Q: A phenylalanine on a helix of the target sits amid several binder side chains. What else does this site want? The target is a methyltransferase type 11 domain-containing protein from Bacillaceae.

Target: MKIRKQLLSFVESQYENPRGVLGWYMGEKMIHQHKRETYWSIEKLNLQEDEHLLEIGCGAGYGLQLLAEKSAVRKVTGLDISHTILLSSRIRNKRALREQKVQLVHGSVQNLPFSDRVFSRILSIHSIYFWEDLHKAMSEIYRVLKPGGIVFITLSDGKDGMKWKAISSMVEDNLIPTMNQLNFKNVSIERGPSSRGYHTIAVLGKR

Starting minibinder: MDFDFDDLSDMGESMDDAELEAVEIILSGDPNDPGLEELAFQAVLYMRQARKVLPDFTDQQVIDIHDLQLGFR

Co-folded model of the target and the binder:
């Protein structure tokens, strides 16, 4: 308890400094490794006008930063289960947070702390591997999507020419059937650009 | 969850080879940087969660998923 409180106080003091060193370090390291699939995923959302977005597993907030700069986006909310990484996202998106263009939420996809039918687009990149109950997660995603809203889930299904059977089985035998059972429309898989040897796909669905 | 520097030592006693590899990569930076220790702790928690969700992953696949999530190799 004493050491934990001291560590938390130290981390918080870094963010209260004008140049939060810890959060900047974490954010810069993460952004360089996910840039290709983040850019691709955002392009595929096909943003129109007045969009209200949720990014699940927003990490250090690179996707939030890109989304907040687009005129089509009215507001974007980032959700992550890691309080520590959200400190980094807060530094990266400081202006957009002050302007209320970005909102950050500590939480789980298993129980989204939002009202029904709030978001026009939901994005997730490299987060699905950690969702313990996929049916509950997708049910929550469906619930908070507006009618006609789109979910876009980006993940890797292999590396360097080798397919990951556990991921293929999760997508084909669990995720897609769950999305169909929950009445998502136009459920499909799209192949994205490889990134650092990882093979990229996204699973899409419409409410 | 209660985080303590001694908790990382206790986790080291129960870590498998994939977890140790990820922690060694993270801590290869400045050993006095408390942010790297917190990142190492988070890495182990994410790897254990991935194994719970996808129990058929090989050790290399668990390392790769952590790399995809947090950007470490």
């Amino acid at each position: 308890m004493k050491i934990r409180k001291q560590l938390l106080s130290f981390v918080e003091s870094q963010y209260e400094n004008p140049r939060g060193v810890l959060g900047w370090y974490m954010g810069e390291k993460m952004i360089h490794q996910h840039k290709r699939e983040t850019y691709w995923s955002i392009e595929k959302l096909n943003l129109q006008e007045d969009e209200h977005l949720l990014e699940i597993g927003c990490g250090a907030g690179y996707g939030l930063q890109l989304l907040a700069e687009k005129s089509a986006v009215r507001k974007v909310t980032g959700l992550d289960i890691s309080h520590t990484i959200l400190l980094s996202s807060r530094i990266r998106n400081k202006r957009a947070l002050r302007e209320q263009k970005v909102q950050l939420v500590h939480g789980s996809v298993q129980n989204l702390p939002f009202s029904d039918r709030v978001f026009s687009r939901i994005l997730s990149i490299h987060s699905i591997y950690f969702w313990e109950d996929l049916h509950k997660a997708m049910s929550e995603i469906y619930r908070v999507l507006k009618p006609g809203g789109i979910v876009f889930i980006t993940l890797s299904d292999g590396k360097d020419g080798m397919k990951w059977k556990a991921i293929s089985s999760m997508v084909e035998d669990n995720l897609i059937p769950t999305m169909n059972q929950l009445n998502f429309k136009n459920v499909s898989i799209e192949r994205g650009p490889s990134s650092r040897g990882y093979h990229t796909i996204a699973v899409l669905g419409k409410r | 969850m209660d985080f303590d520097f001694d908790d990382l030592s206790d986790m080291g006693e129960s870590m498998d080879d994939a977890e140790l590899e990820a922690v060694e990569i993270i801590l290869s930076g400045d050993p006095n940087d408390p942010g790297l220790e917190e990142l190492a702790f988070q890495a182990v928690l994410y790897m254990r969660q991935a194994r719970k969700v996808l129990p058929d992953f090989t050790d290399q696949q668990v390392i790769d998923i952590h790399d995809l999530q947090l950007g470490f190799r």

A: That residue is F130, met by the binder's third and fourth helices. All complexes here are models, and the binding outcomes are predicted from them rather than measured. Each variant is compared with the reference, the best design so far.

Q: What does D67V do in the binder's fourth helix?

A: D67 forms a salt bridge with target R196, and both hydrogen-bonds to and rests against target Y198. Predicted affinity falls. No reliable pose emerges, but valine could make neither polar interaction, which probably explains the loss.

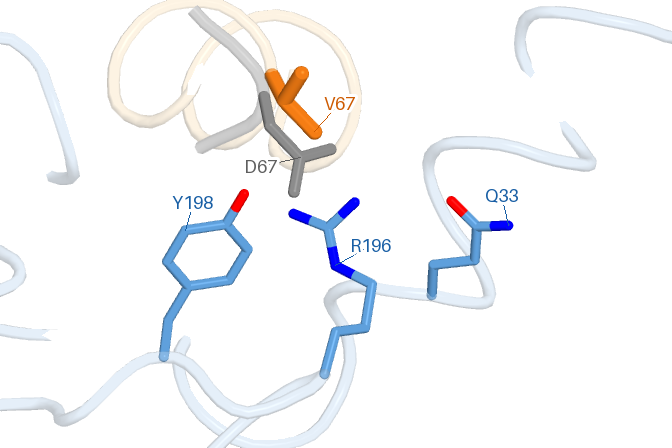
D67V near target Q33, R196 and Y198, with the old side chain gray, the new one orange and target residues blue. In every panel, a dashed line is a polar contact in that particular model; the text follows the consensus of the predictions, so the two can differ.

Q: And G35R with Q61F?

A: G35, in helix 3, grazes target L22 and M26, while Q61, in helix 4, lies against target W164. Predicted affinity falls sharply. Without a trustworthy pose, neither mutation can be singled out.

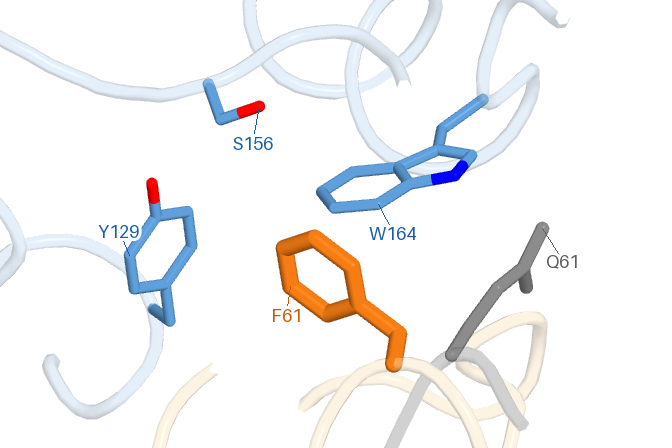
Q61F overlaid on the earlier pose, near target Y129, S156 and W164.

Q: What about E38Y in helix 3?

A: E38 touches target T84 and hydrogen-bonds to it. With tyrosine, predicted affinity falls. Losing that bond may matter, though the complex is too uncertain to tell. The starting design remains the reference.

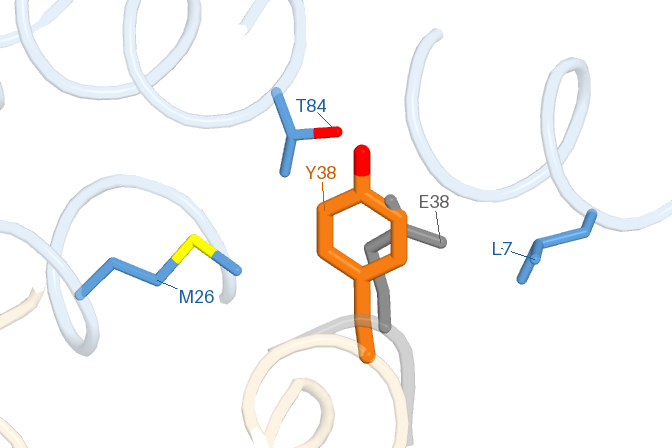
E38Y overlaid on the earlier pose, near target L7, M26 and T84.

Q: Suppose E38Y comes with E37I?

A: Unlike its neighbor at T84, E37 has no consistent target partner. Predicted affinity rises sharply, and this variant becomes the reference. In a shifted pose, I37 meets target F10, Y38 lies against target L22, M26 and T84, and binder M1 and D2 hydrogen-bond to target I81 and S82, respectively. Since E38Y alone loses ground, E37I makes the difference in this pairing, perhaps by favoring a pose that accommodates the ring.

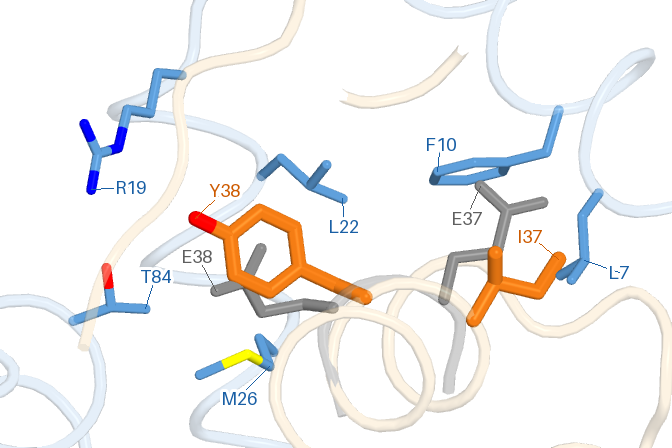
E37I and E38Y near target F10, L22, M26 and T84, with the old binder overlaid on the new pose.

Q: How does H66V fare?

A: H66, in helix 4, makes no lasting contact with the target. Predicted affinity rises, so V66 is carried forward. It settles against target F130, and binder I65 regains contact with target W164. A compact nonpolar side chain plausibly suits the phenylalanine ring better than the more polar histidine.

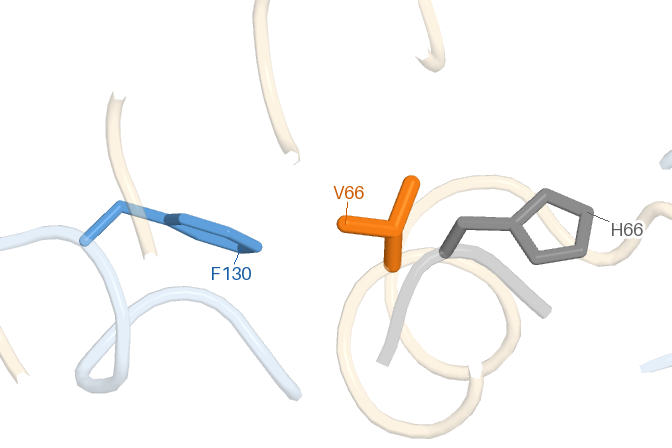
H66V beside target F130.

Q: What happens with M15F, Y38A and R73K?

A: Loop residue M15 touches target L7 and bonds through its backbone to R4. Y38 now contacts target F10 and W24. Terminal R73 makes a backbone hydrogen bond to target Q33 and sits near the like-charged K159. Predicted affinity holds about level, and the reference stays. F15 keeps the same contacts, A38 touches target M26, and K73 loses the bond but remains near K159. Binder Q42 and Y46 pick up target I85, possibly offsetting the lost ring.

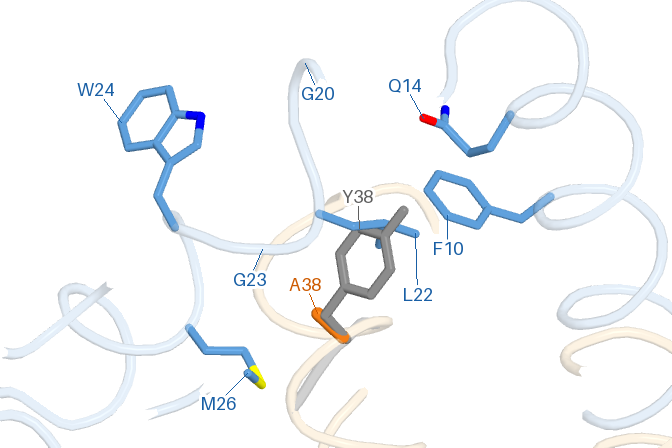
Y38A near target F10, W24 and M26.

Q: And D2S together with G35V?

A: D2, in the opening loop, nestles against target S82 and H83, hydrogen-bonding to S82, T84 and the backbone of H83 and T84. G35 only brushes target Y25 and M26. There is a large fall in predicted affinity. V35 reaches target M26 and K29, but S2 merely skims I81. Losing the aspartate's network is a likely cause, although valine may contribute.

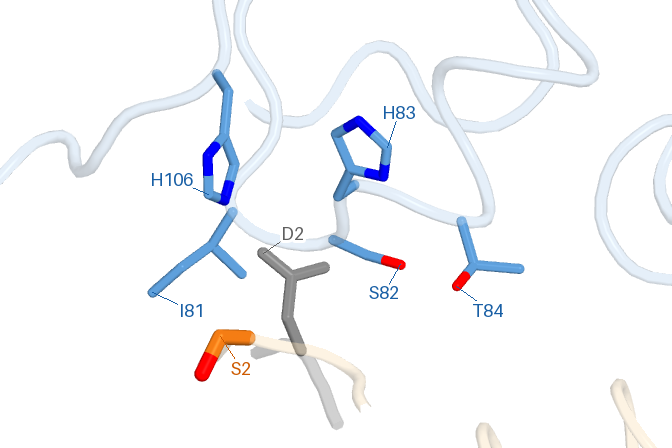
D2S near target I81, S82, H83 and T84.

Q: What do V23N and V53L do?

A: V23, in helix 2, rests on target L7, and V53, in helix 3, fits against target F130, W131 and E132. Predicted affinity falls steeply. The pose moves, N23 hardly reaches the target, L53 misses W131, and binder D2 lets go of target S82. Either a polar amide on a nonpolar patch or leucine's extra bulk could be responsible.

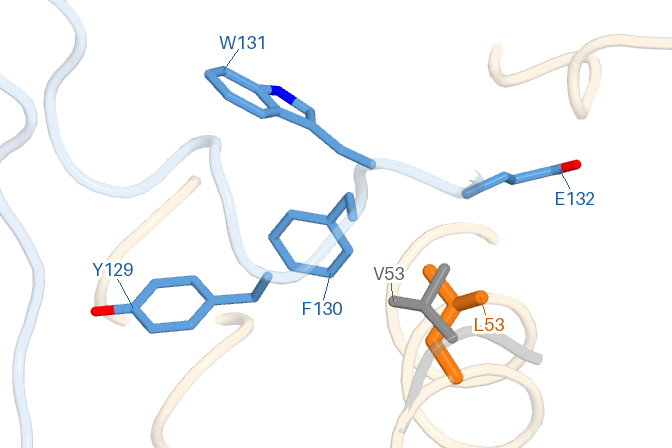
V53L near target Y129, F130, W131 and E132.

Q: What about G12I in helix 1?

A: G12 offers just a backbone hydrogen bond to target R4. Predicted affinity is essentially unchanged, so the mutation is not kept. Isoleucine preserves the bond and adds packing against target R4, L7 and L8, but binder E13 and V23 lose their contacts with L8 and L7. The gains and losses may cancel.

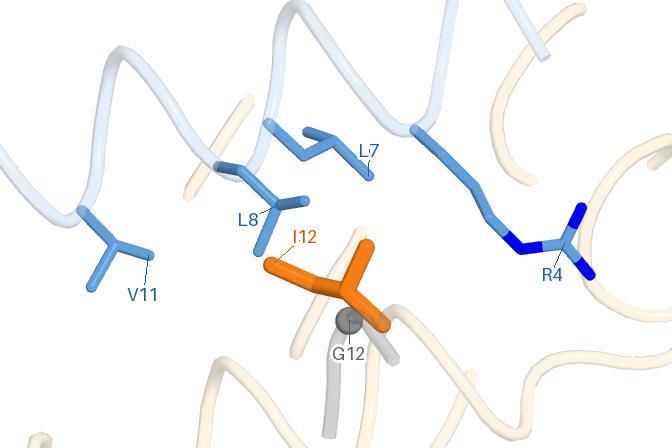
G12I near target R4, L7, L8 and V11.

Q: How about Y38I, V53I and Q61F?

A: Y38 leans on target F10 and W24, V53 on F130, W131 and E132, and Q61 on W164. Here predicted affinity falls. I38 contacts target F10, L22 and M26, and F61 adds target I167. However, I53 misses W131, and binder Q49 loses its bond to the F130 backbone. Both larger replacements for V53 give up W131, suggesting a tight space, though neither appears alone.

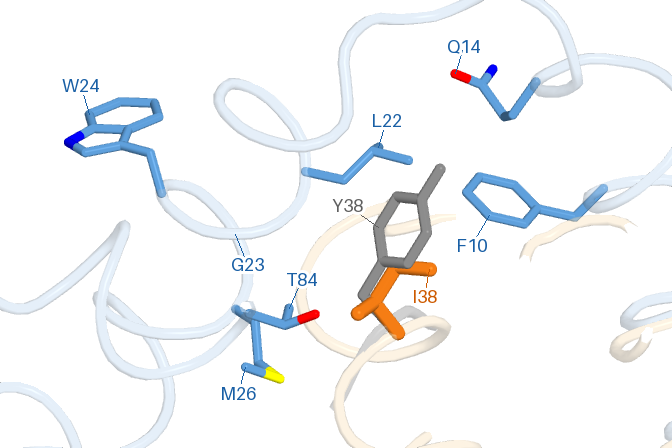
Y38I near target F10, L22, W24 and M26.

Q: And D2S, Y38Q and R73T?

A: D2 holds target S82 through T84, Y38 touches F10 and W24, and R73 bonds to Q33 near K159. The result is a fall in predicted affinity. Q38 meets target L22, M26 and T84, and T73 hydrogen-bonds to target R196, but S2 has no stable partner. This again implicates the aspartate without isolating it.

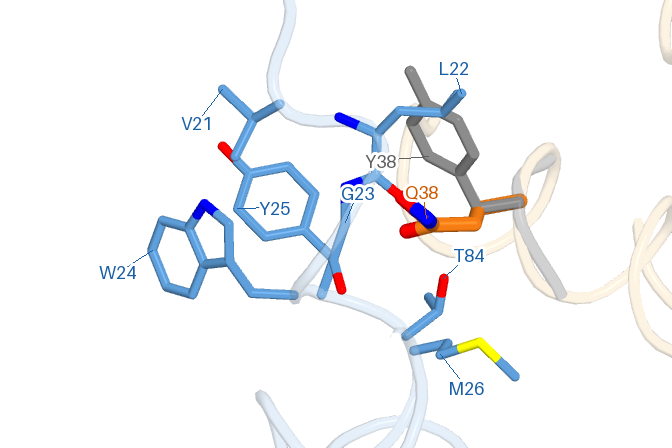
Y38Q near target L22, W24, M26 and T84.

Q: What follows from L27I, D67K and L68F?

A: L27, in helix 2, touches target I3, and D67 pairs with target R196 and Y198. L68 sits among target H126, Y129, S156, W164 and Y198, its backbone bonded to H34. Predicted affinity falls a long way. I27 scarcely reaches I3, K67 has no settled contact, and F68 loses Y129. Lysine turns an attraction to R196 into potential repulsion, a plausible cause that agrees with D67V, though all three mutations may matter.

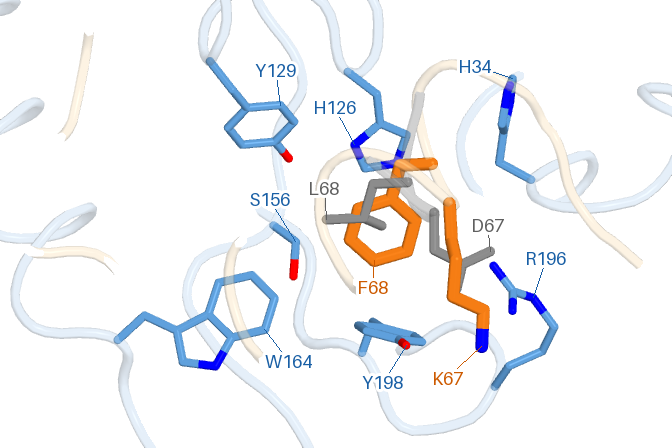
D67K and L68F near target H126, Y129, W164, R196 and Y198.

Q: What of S9F, V23Q and L54V?

A: S9, in helix 1, lightly brushes target L8 and V11. V23 contacts target L7, and loop residue L54 contacts target Y129. Predicted affinity falls heavily, with no dependable pose to explain why. As with V23N, a polar replacement for V23 is one suspect among others.

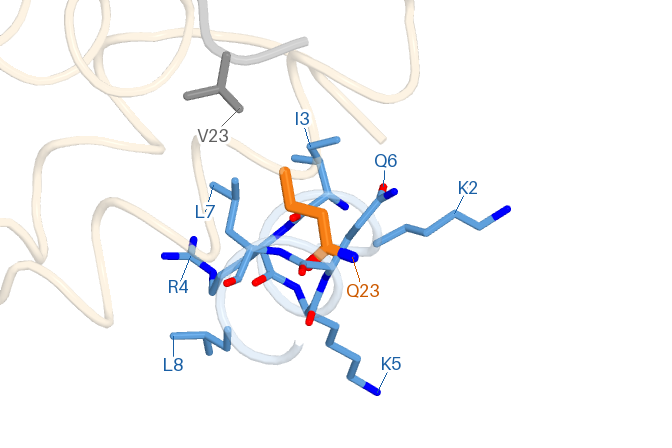
V23Q overlaid on the earlier pose, near target I3, R4 and L7.

Q: How do S9P, G12I and Q69R fare together?

A: S9 grazes target L8 and V11, G12 bonds to R4, and Q69, in helix 4, rests on F130. Predicted affinity rises, and all three join the reference. P9 packs against target V11, and I12 against R4, L7 and L8. R69 keeps F130 while forming a salt bridge with target D80 and a hydrogen bond to the backbone of target G57. Because G12I alone changes little, the gain probably involves arginine's reach and charge, proline's packing, or the combination.

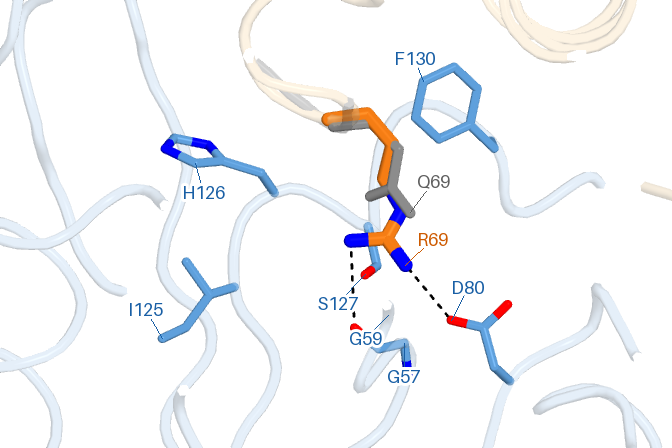
Q69R near target G57, D80 and F130.

Q: And I12V, E24V and Q49M?

A: I12 covers target R4, L7 and L8, and E24, in helix 2, touches target I3. Q49, in helix 3, contacts and hydrogen-bonds to target E132 and the F130 backbone. Predicted affinity falls sharply. The binder repositions, leaving V12 without a regular partner, V24 on target T84, and M49 on target I81 and F130. Methionine cannot replace glutamine's hydrogen bonds, which may help unseat the pose, but the effects cannot be separated.

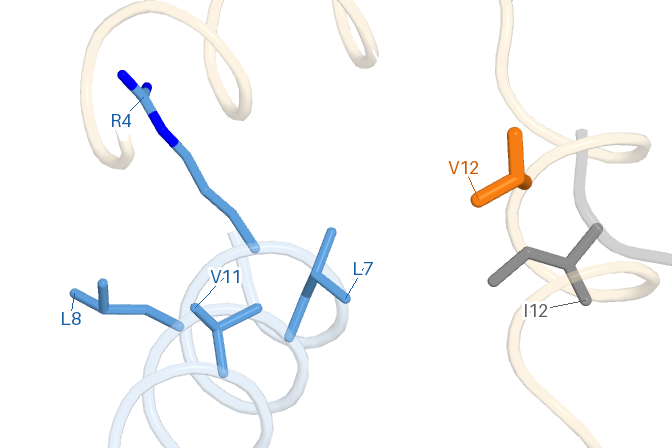
I12V near target R4, L7, L8 and V11.

Q: Which design comes out best overall?

A: The one carrying S9P, G12I, E37I, E38Y, H66V and Q69R. Its predicted affinity is far above the starting design's, and its interface is modeled with confidence.

Its sequence: MDFDFDDLPDMIESMDDAELEAVEIILSGDPNDPGLIYLAFQAVLYMRQARKVLPDFTDQQVIDIVDLRLGFR

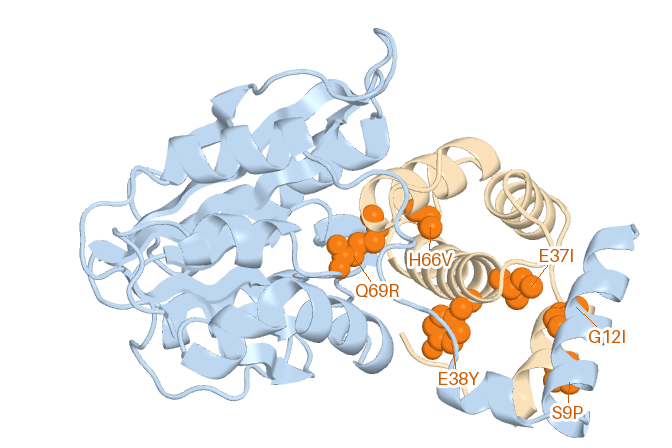
The final complex, with the target pale blue, the binder pale orange and side chains that differ from the start as orange spheres.

Q: So what does this target want from a binder?

A: The predictions favor nonpolar packing flanked by matched polar partners. Around target F130, that means compact V53 and V66, with Q49 bonding to the backbone and R69 reaching target D80. Binder L68 fills the aromatic patch around target W164 and Y198, while acidic D67 pairs with target R196. Elsewhere they favor hydrophobic I37 against target F10, accompanied by Y38, although position 38 appears less exacting. Binder D2 suits target S82 through T84, and nonpolar V23 and L27 suit the target helix bearing I3.

The evidence is most direct for positions 37, 66 and 67. The predictions disfavor removing the acid at 67 or introducing Y38 without I37. More tentatively, since these mutations come in groups, they argue against serine at 2, polar side chains at 23, larger ones at 35 and 53, and losing the amide at 49.